The surface this binder covers is mostly helical, mixing acidic, polar and nonpolar side chains. It belongs to a metal-dependent transcriptional regulator from the Asgard group, possibly just one domain of it.

Target: MTDKTEHNITSTIEDYLETILVLSEKKDYAKVTEIAEFHNISKASVTEMIAKLKKMGFVNSEKYGTISLTPKGKEIAQKVKNKHEILLVFLLLIGVKPENANLDCCVMEHNLTKETIEKLGLFINFLQTEEQKDILERFRKFMKEQSK

Starting minibinder, 83 residues: MLSDEEFKELKREILRFMAAMMVRRGLNNGKSQEELYEELLSMSLDEVFRLLKSYMKKHGSFFSPYMRRKLYKFFREYRRRQR

Co-folded model of the target and the binder:
Amino acid sequence: MTDKTEHNITSTIEDYLETILVLSEKKDYAKVTEIAEFHNISKASVTEMIAKLKKMGFVNSEKYGTISLTPKGKEIAQKVKNKHEILLVFLLLIGVKPENANLDCCVMEHNLTKETIEKLGLFINFLQTEEQKDILERFRKFMKEQSK
Amino acid sequence: MLSDEEFKELKREILRFMAAMMVRRGLNNGKSQEELYEELLSMSLDEVFRLLKSYMKKHGSFFSPYMRRKLYKFFREYRRRQR
């Protein structure tokens, strides 16, 4: 599996950016302590990665150990979040139990190509349009009939 | 701030995931996922907290962002309830 991303962005960098996006949802910043707890790693490791992200133009460091995303960093974080959301939504839509869906979306995210995930996203969007709302209902009925 | 019922449901969601992950990792000692879930439910809140922290350290790549968000919420509530 290749770890190559646009502009030498590793999966670790992407995970951090997504974490900052999630943690800043209500307050427009994240704290180093929150990031460390979220990933269950030391504050020193977080601080080291934040310095990298700042050099790359993805975050700003603010007062009192607060971190905010730049517009560029937010764009990347949102793409990563969308990727994870697509995979999770797909698995839940086809009836996978939440605990397994959460495990499997991580496996899929690390092993599927960008093209495959994008096509899944389009398919999910298609299935969720008003014009196609009965397809999911029919699929759920079909699954119910297959399991007695 | 979560009600007691909301906190219990959050804990159940997390422990269902933990049981699934333990089976996937071969850490189940022959037990089914449901058997593991019941064992995890029987543990004290402090034991659950320590187990989750340990597993996040050892097996972090298996924790989806959505599950990590639930864990973060659980840890915050656990700490509040220790006061």

All structures and changes in binding here are computed predictions, not measurements. Each design makes swaps in the baseline, the best binder so far. Target residues are marked as such; all others are the binder's.

Problem: The starting binder has no reliable placement on the target, so its contacts are unknown. After M21P/R24Q/R68T/R79N, does it bind more or less avidly?

Solution: Less avidly, the prediction says, and the start remains the baseline. This design cannot be placed either, so contacts offer no explanation, though proline may disturb helix 1.

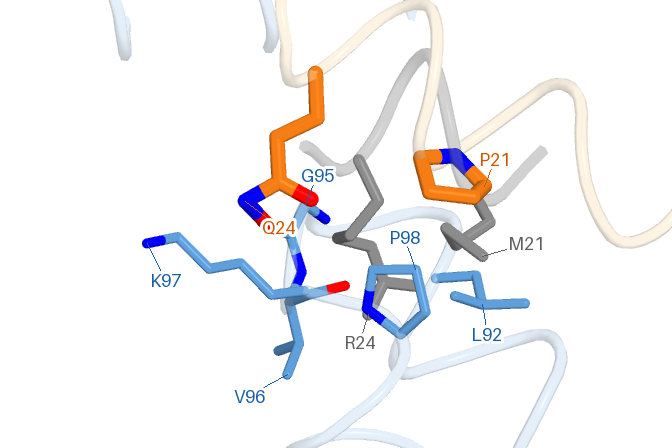
R24Q/M21P near target L92, V96 and P98, with the old binder overlaid on the new pose (old side chains gray, new orange, target blue). Here and below, any dashes link polar atoms that lie close in one sampled model; some don't hold up in repeat predictions, and the text doesn't count them.

Problem: Assuming F62R/P65F were built from the same unplaced start, would it beat the baseline?

Solution: Most likely, yes, and it becomes the baseline. The binder now has a defined pose: F65 in helix 4 lies against target E18, T19, V22 and F38, while loop residue R62 grazes target C106. The ring plausibly supplies a nonpolar anchor, but neither swap is tested alone.

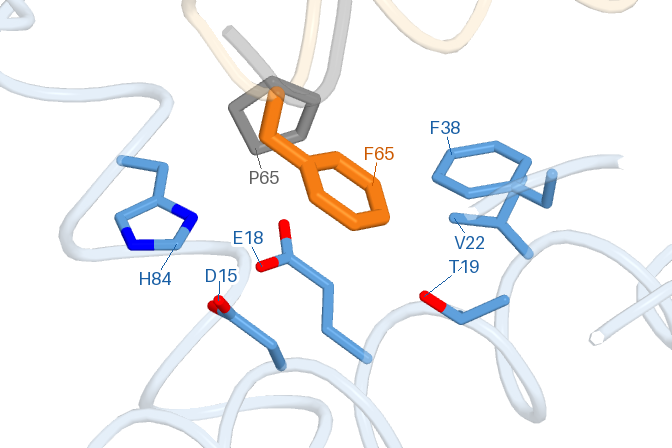
P65F with target E18, T19, V22 and F38.

Problem: A20 rests against target E99, and Y72 against target L23, E37 and F38. Claim: A20F/Y72M binds better than the baseline. Agree or disagree?

Solution: Disagree; predicted binding is far worse, and the pose becomes uncertain. Phenylalanine may not fit where alanine sits, or methionine may poorly replace a broad ring.

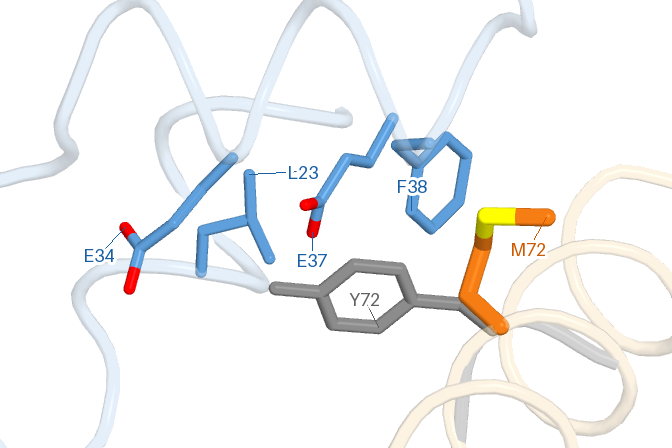
Y72M overlaid on the earlier pose, with target L23, E37 and F38.

Problem: R16 touches target E99, while R68 forms a salt bridge with target D15 and leans on target F38. Is R16D/R68K a gain-of-affinity change?

Solution: No, predicted affinity is about unchanged, and the baseline stays. D16 puts a like charge beside target E99, and K68 keeps target F38 but loses the bridge. A new contact between M56 and target H39 may compensate.

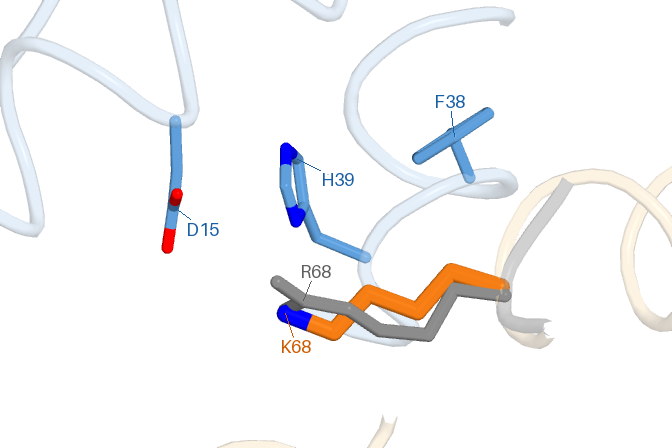
R68K with target D15, F38 and H39.

Problem: F17 contacts target N102 and L103, M21 contacts target L103, K57 grazes target N40, and F75 has no steady partner. Hypothetically, would F17V/M21S/K57R/F75R make binding worse or better?

Solution: Far better, as modelled, and this is the new baseline. V17 adds target E99, and R75 hydrogen-bonds to the backbone of target E37 and F38. Elsewhere, R24 hydrogen-bonds to target N100, F63 meets target L103, and S64 pairs backbone to backbone with target N102. Smaller side chains on helix 1 may let the binder seat more snugly, though no single swap can take the credit.

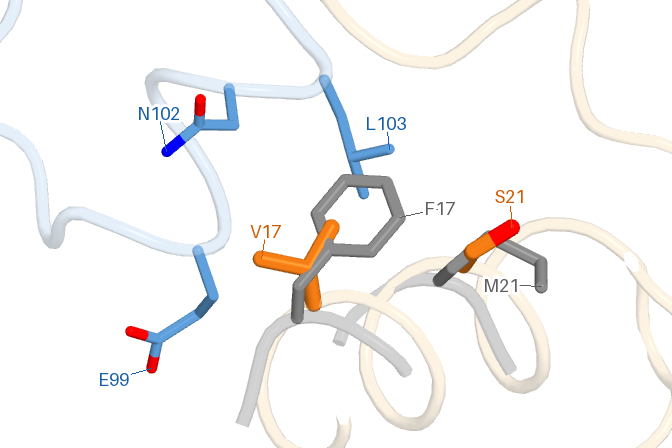
F17V/M21S with target E99, N102 and L103.

Problem: R16 skims target E99, F63 touches target L103, and M67 touches target N102. R69 lies on target V22 and F38, bridging to target E25 near the like charge of target K81. After R16H/F63W/M67Y/R69W, is binding more or less avid?

Solution: Less avid, by prediction, so the swaps are dropped. The new rings keep similar partners, with W69 adding target L23 but giving up the salt bridge. Their combined bulk may fit poorly.

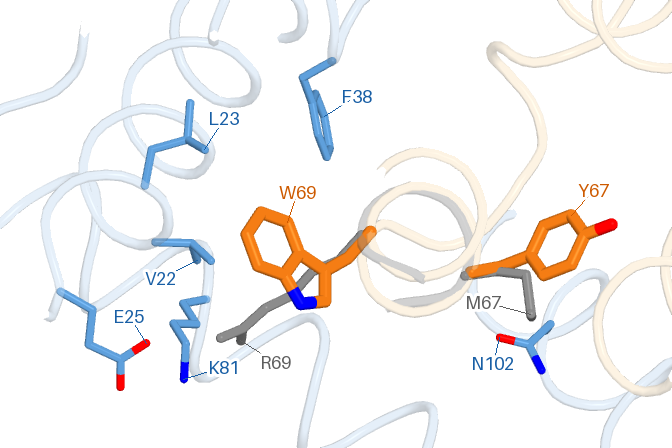
R69W/M67Y with target V22, L23, F38 and N102.

Problem: R24 hydrogen-bonds to target N100, lies along target L103 and forms a salt bridge with target D104. A20 touches target E99, Q33 hydrogen-bonds to it, and R57 grazes target N40. If built, would A20H/R24T/Q33Y/R57N beat the baseline?

Solution: Probably not; it is expected to fall far short, with no dependable pose. Threonine lacks arginine's reach and charge, and histidine may crowd position 20.

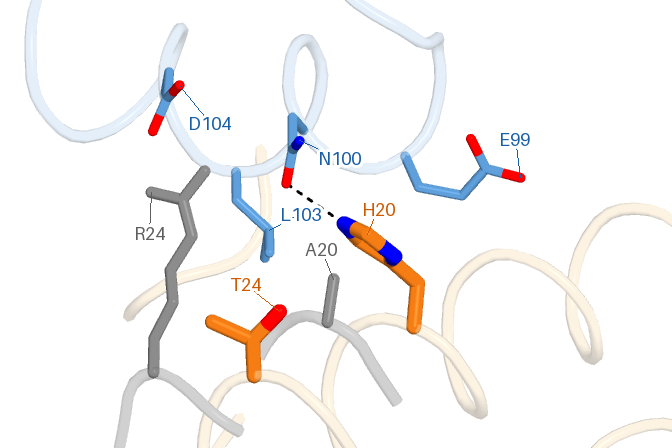
A20H/R24T with target E99, N100, L103 and D104.

Problem: V17 contacts target E99, N102 and L103, and R76 brushes target E37. Claim: V17F/R76E is a better binder. Agree or disagree?

Solution: Disagree; computed binding is far worse. F17 keeps those partners, but the R24, F63 and S64 contacts that arrived alongside V17 vanish, suggesting that the ring props the surfaces apart. E76 loses touch with target E37, which may repel it.

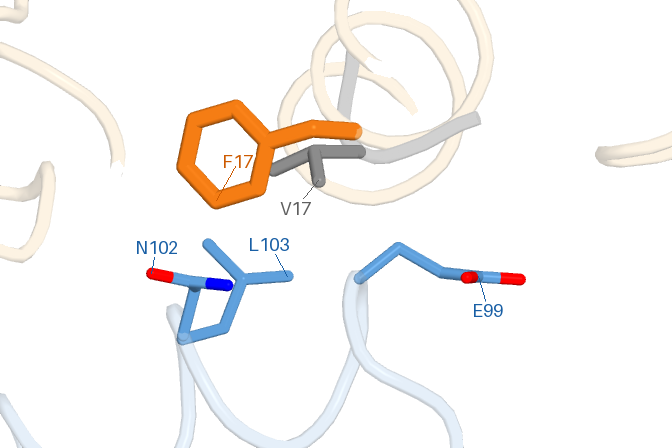
V17F with target E99, N102 and L103.

Problem: S61 lightly touches target C106 and H110, and M67 rests on target N102. Is S61V/M67N a gain-of-affinity change?

Solution: No, predicted affinity drops sharply, and the placement becomes unreliable. Branched valine may distort the loop, or the shorter, polar asparagine may lose methionine's packing.

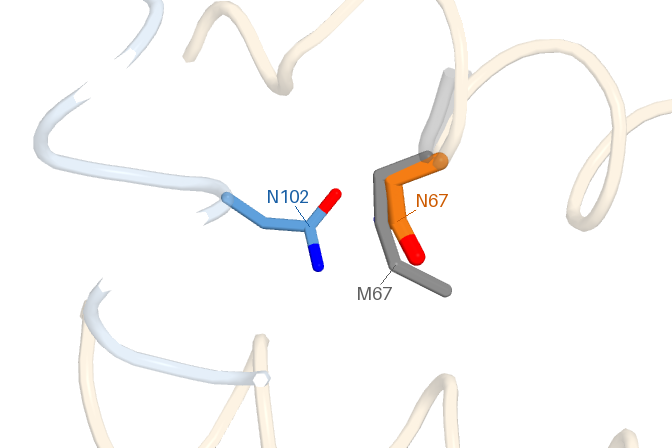
M67N with target N102.

Problem: R16 skims target E99, and Y72 covers target L23, E37 and F38. Would R16Q/Y72E make binding worse or better?

Solution: Far worse, as modelled. Q16 settles against target E99, but E72 keeps only target L23 and F38, and V17 loses target N102. A carboxylate probably suits this partly greasy, partly acidic patch badly.

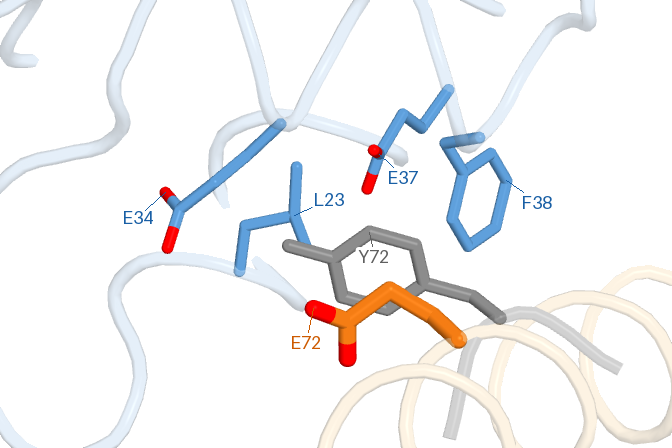
Y72E with target L23, E34, E37 and F38.

Problem: R24 engages target N100, L103 and D104, and R76 brushes target E37. After R24Y/R76K, does the binder hold on more or less avidly?

Solution: Much less avidly, the prediction says. Y24 finds no steady partner and V17 loses target L103, while K76 still brushes target E37. Losing the hydrogen bond and salt bridge of R24 is the likelier cause.

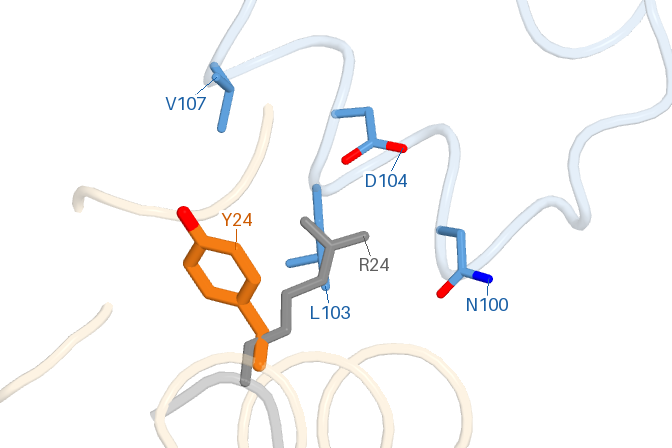
R24Y with target N100, L103 and D104.

Problem: R75 bonds to the backbone of target E37 and F38. Only light contacts link R57 to target N40, R62 to target N102, L103 and C106, and R76 to target E37. If built, would R57Y/R62K/R75Y/R76Q beat the baseline?

Solution: Probably not; they are predicted to be about even, so the baseline stays. Q76 loses contact, but Y75 lies against target E37 and hydrogen-bonds to target N40, perhaps making up for the lost backbone bonds.

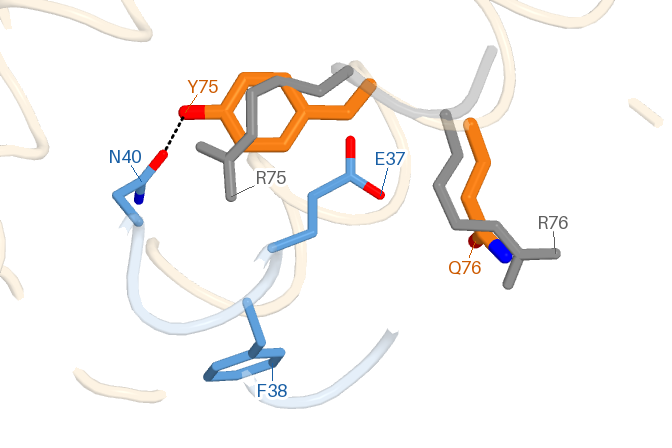
R75Y/R76Q with target E37, F38 and N40.

Problem: R16 and A20 sit by target E99, while R69 and Y72 together contact target V22, L23, E25, E37 and F38. Claim: R16H/A20F/R69Y/Y72K binds better. Agree or disagree?

Solution: Disagree; modelled binding is far worse, with no trustworthy pose to inspect. As in A20F/Y72M, position 20 grows and position 72 loses its ring, so both are suspects.

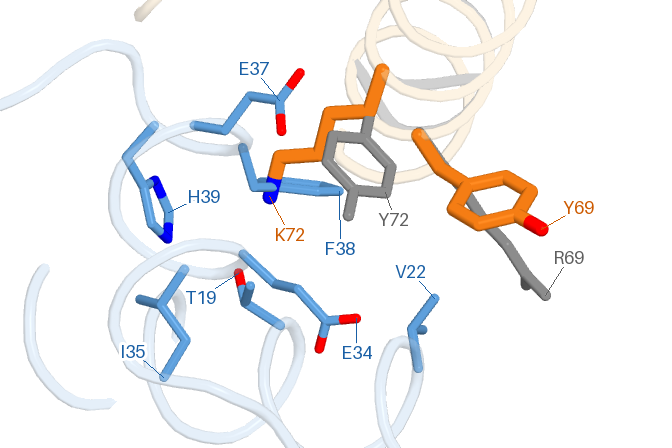
R69Y/Y72K overlaid on the earlier pose, with target V22, E37 and F38.

Problem: A20 touches target E99, and R68 engages target D15 and F38. Does A20Y/R68P gain affinity?

Solution: No, predicted affinity falls steeply, and no clear placement emerges. Tyrosine may crowd the interface, and proline may break helix 4.

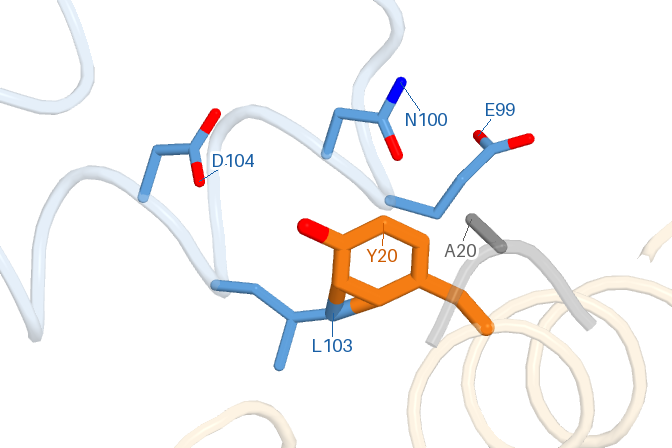
A20Y with target E99, N100, L103 and D104.

Problem: F63 rests on target L103. R69 contacts target V22 and F38 and pairs with target E25, close to target K81. Hypothetically, would F63V/R69Y make binding worse or better?

Solution: Better, as computed, and this becomes the baseline. Y69 keeps target V22 and F38, V63 only skims target N102, L103 and C106, and R76 and R79 now engage target E37, the former through a new salt bridge. Relieving repulsion from target K81 or trimming the loop may help the binder settle. Earlier designs with a ring at 69 lose alongside other swaps, so the credit belongs to the pair.

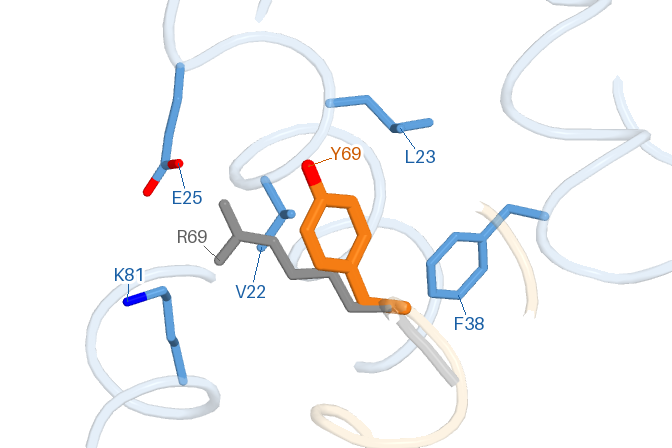
R69Y with target V22, E25, F38 and K81.

Problem: A20 and R24 contact target E99, N100, L103 and D104 between them. Y66 touches target L88, and Y72 covers target L23, E37 and F38. After A20T/R24F/Y66R/Y72M, is binding more or less avid?

Solution: Far less avid, by prediction, and the pose is unresolved. Disturbing helices 1 and 4 together probably removes too much support.

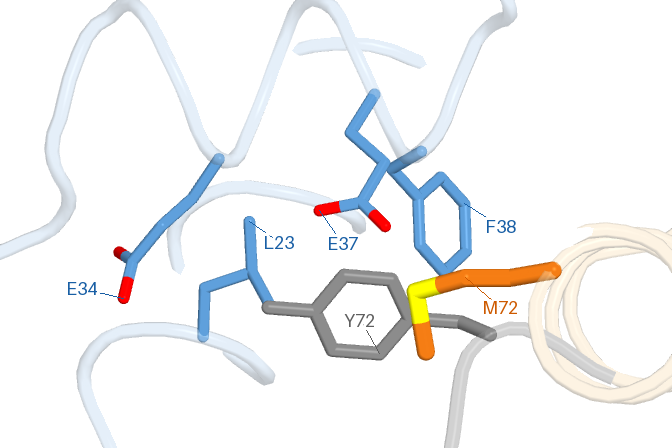
Y72M with target L23, E34, E37 and F38.

Problem: Loop residues L2 and L27 have no lasting contact with the target. Assuming L2M/L27E were built, would it beat the baseline?

Solution: Probably not; expected binding is about even. Neither new residue engages the target, which may explain the tie, although R76 loses its salt bridge.

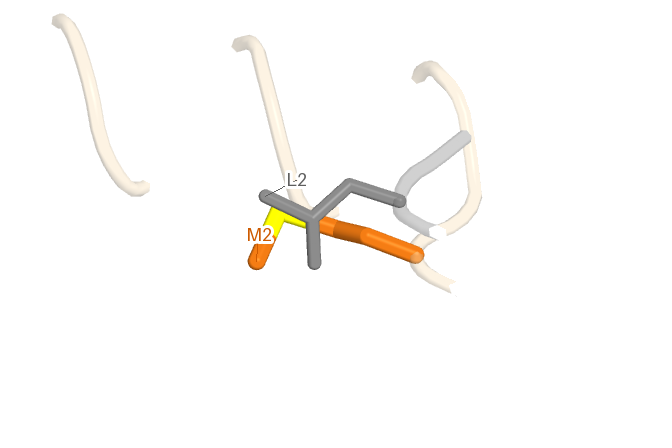
L2M, with no target residue close enough to draw.

Problem: V48 in helix 3 has no steady target partner, while R76 forms a salt bridge with target E37. Claim: V48I/R76K binds better. Agree or disagree?

Solution: Disagree; predicted binding is about equal. I48 stays off the target and K76 only grazes target E37, suggesting that this bridge adds little.

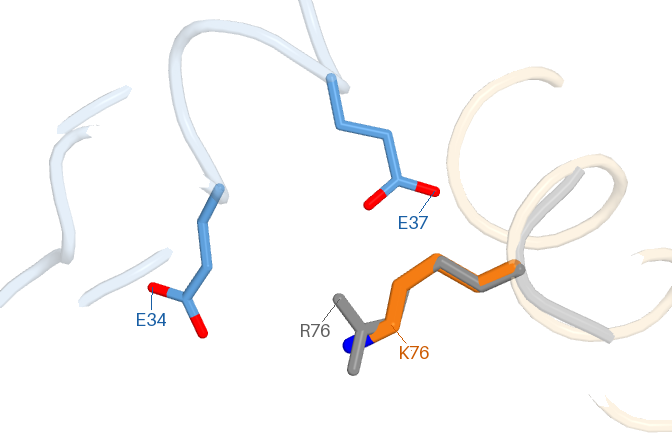
R76K with target E34 and E37.

Problem: K8 in helix 1 makes no lasting target contact, and the baseline's R76 still pairs with target E37. Is K8E/R76K a gain-of-affinity change?

Solution: No, computed affinity is about unchanged. E8 finds no partner, K76 brushes target E34, and R79 no longer rests against target E37. This end of helix 4 appears forgiving.

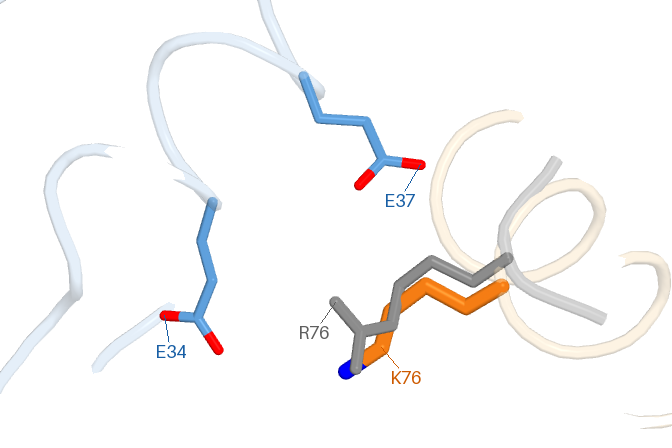
R76K beside target E34 and E37.

The best design overall carries F17V/M21S/K57R/F62R/F63V/P65F/R69Y/F75R. It has a confidently modelled interface and is predicted to bind far better than the start.

Final sequence: MLSDEEFKELKREILRVMAASMVRRGLNNGKSQEELYEELLSMSLDEVFRLLKSYMRKHGSRVSFYMRYKLYKFRREYRRRQR

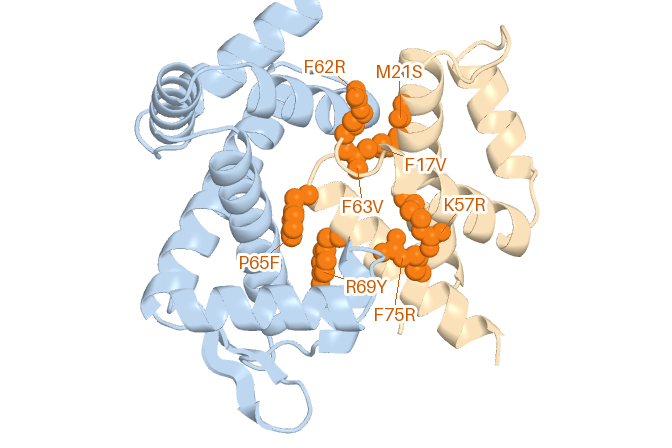
The final complex, with the target pale blue, the binder pale orange and side chains that differ from the start as orange spheres.

The predictions favor a binder that holds two patches. Against target E99 to D104, they favor compact side chains on helix 1 (V17, A20 and S21), with the long, positive R24 reaching target N100 and D104. S64 hydrogen-bonds to target N102, and M67 lies against the same residue.

Against the patch around target V22, L23 and F38, they favor aromatic rings on helix 4: F65, Y69 and Y72, with Y66 meeting target L88. Arginines at 75, 76 and 79 complement target E37, though designs with tyrosine at 75, or lysine or glutamine at 76, hold level.

The predictions disfavor designs that enlarge 17 or 20, replace R24, M67 or Y72, put an acid at 72 or 76, or add proline to a contacting helix. Each of those swaps comes with others, so the most repeated patterns are the safest guide: keep 20 small, 24 an arginine and 72 a tyrosine.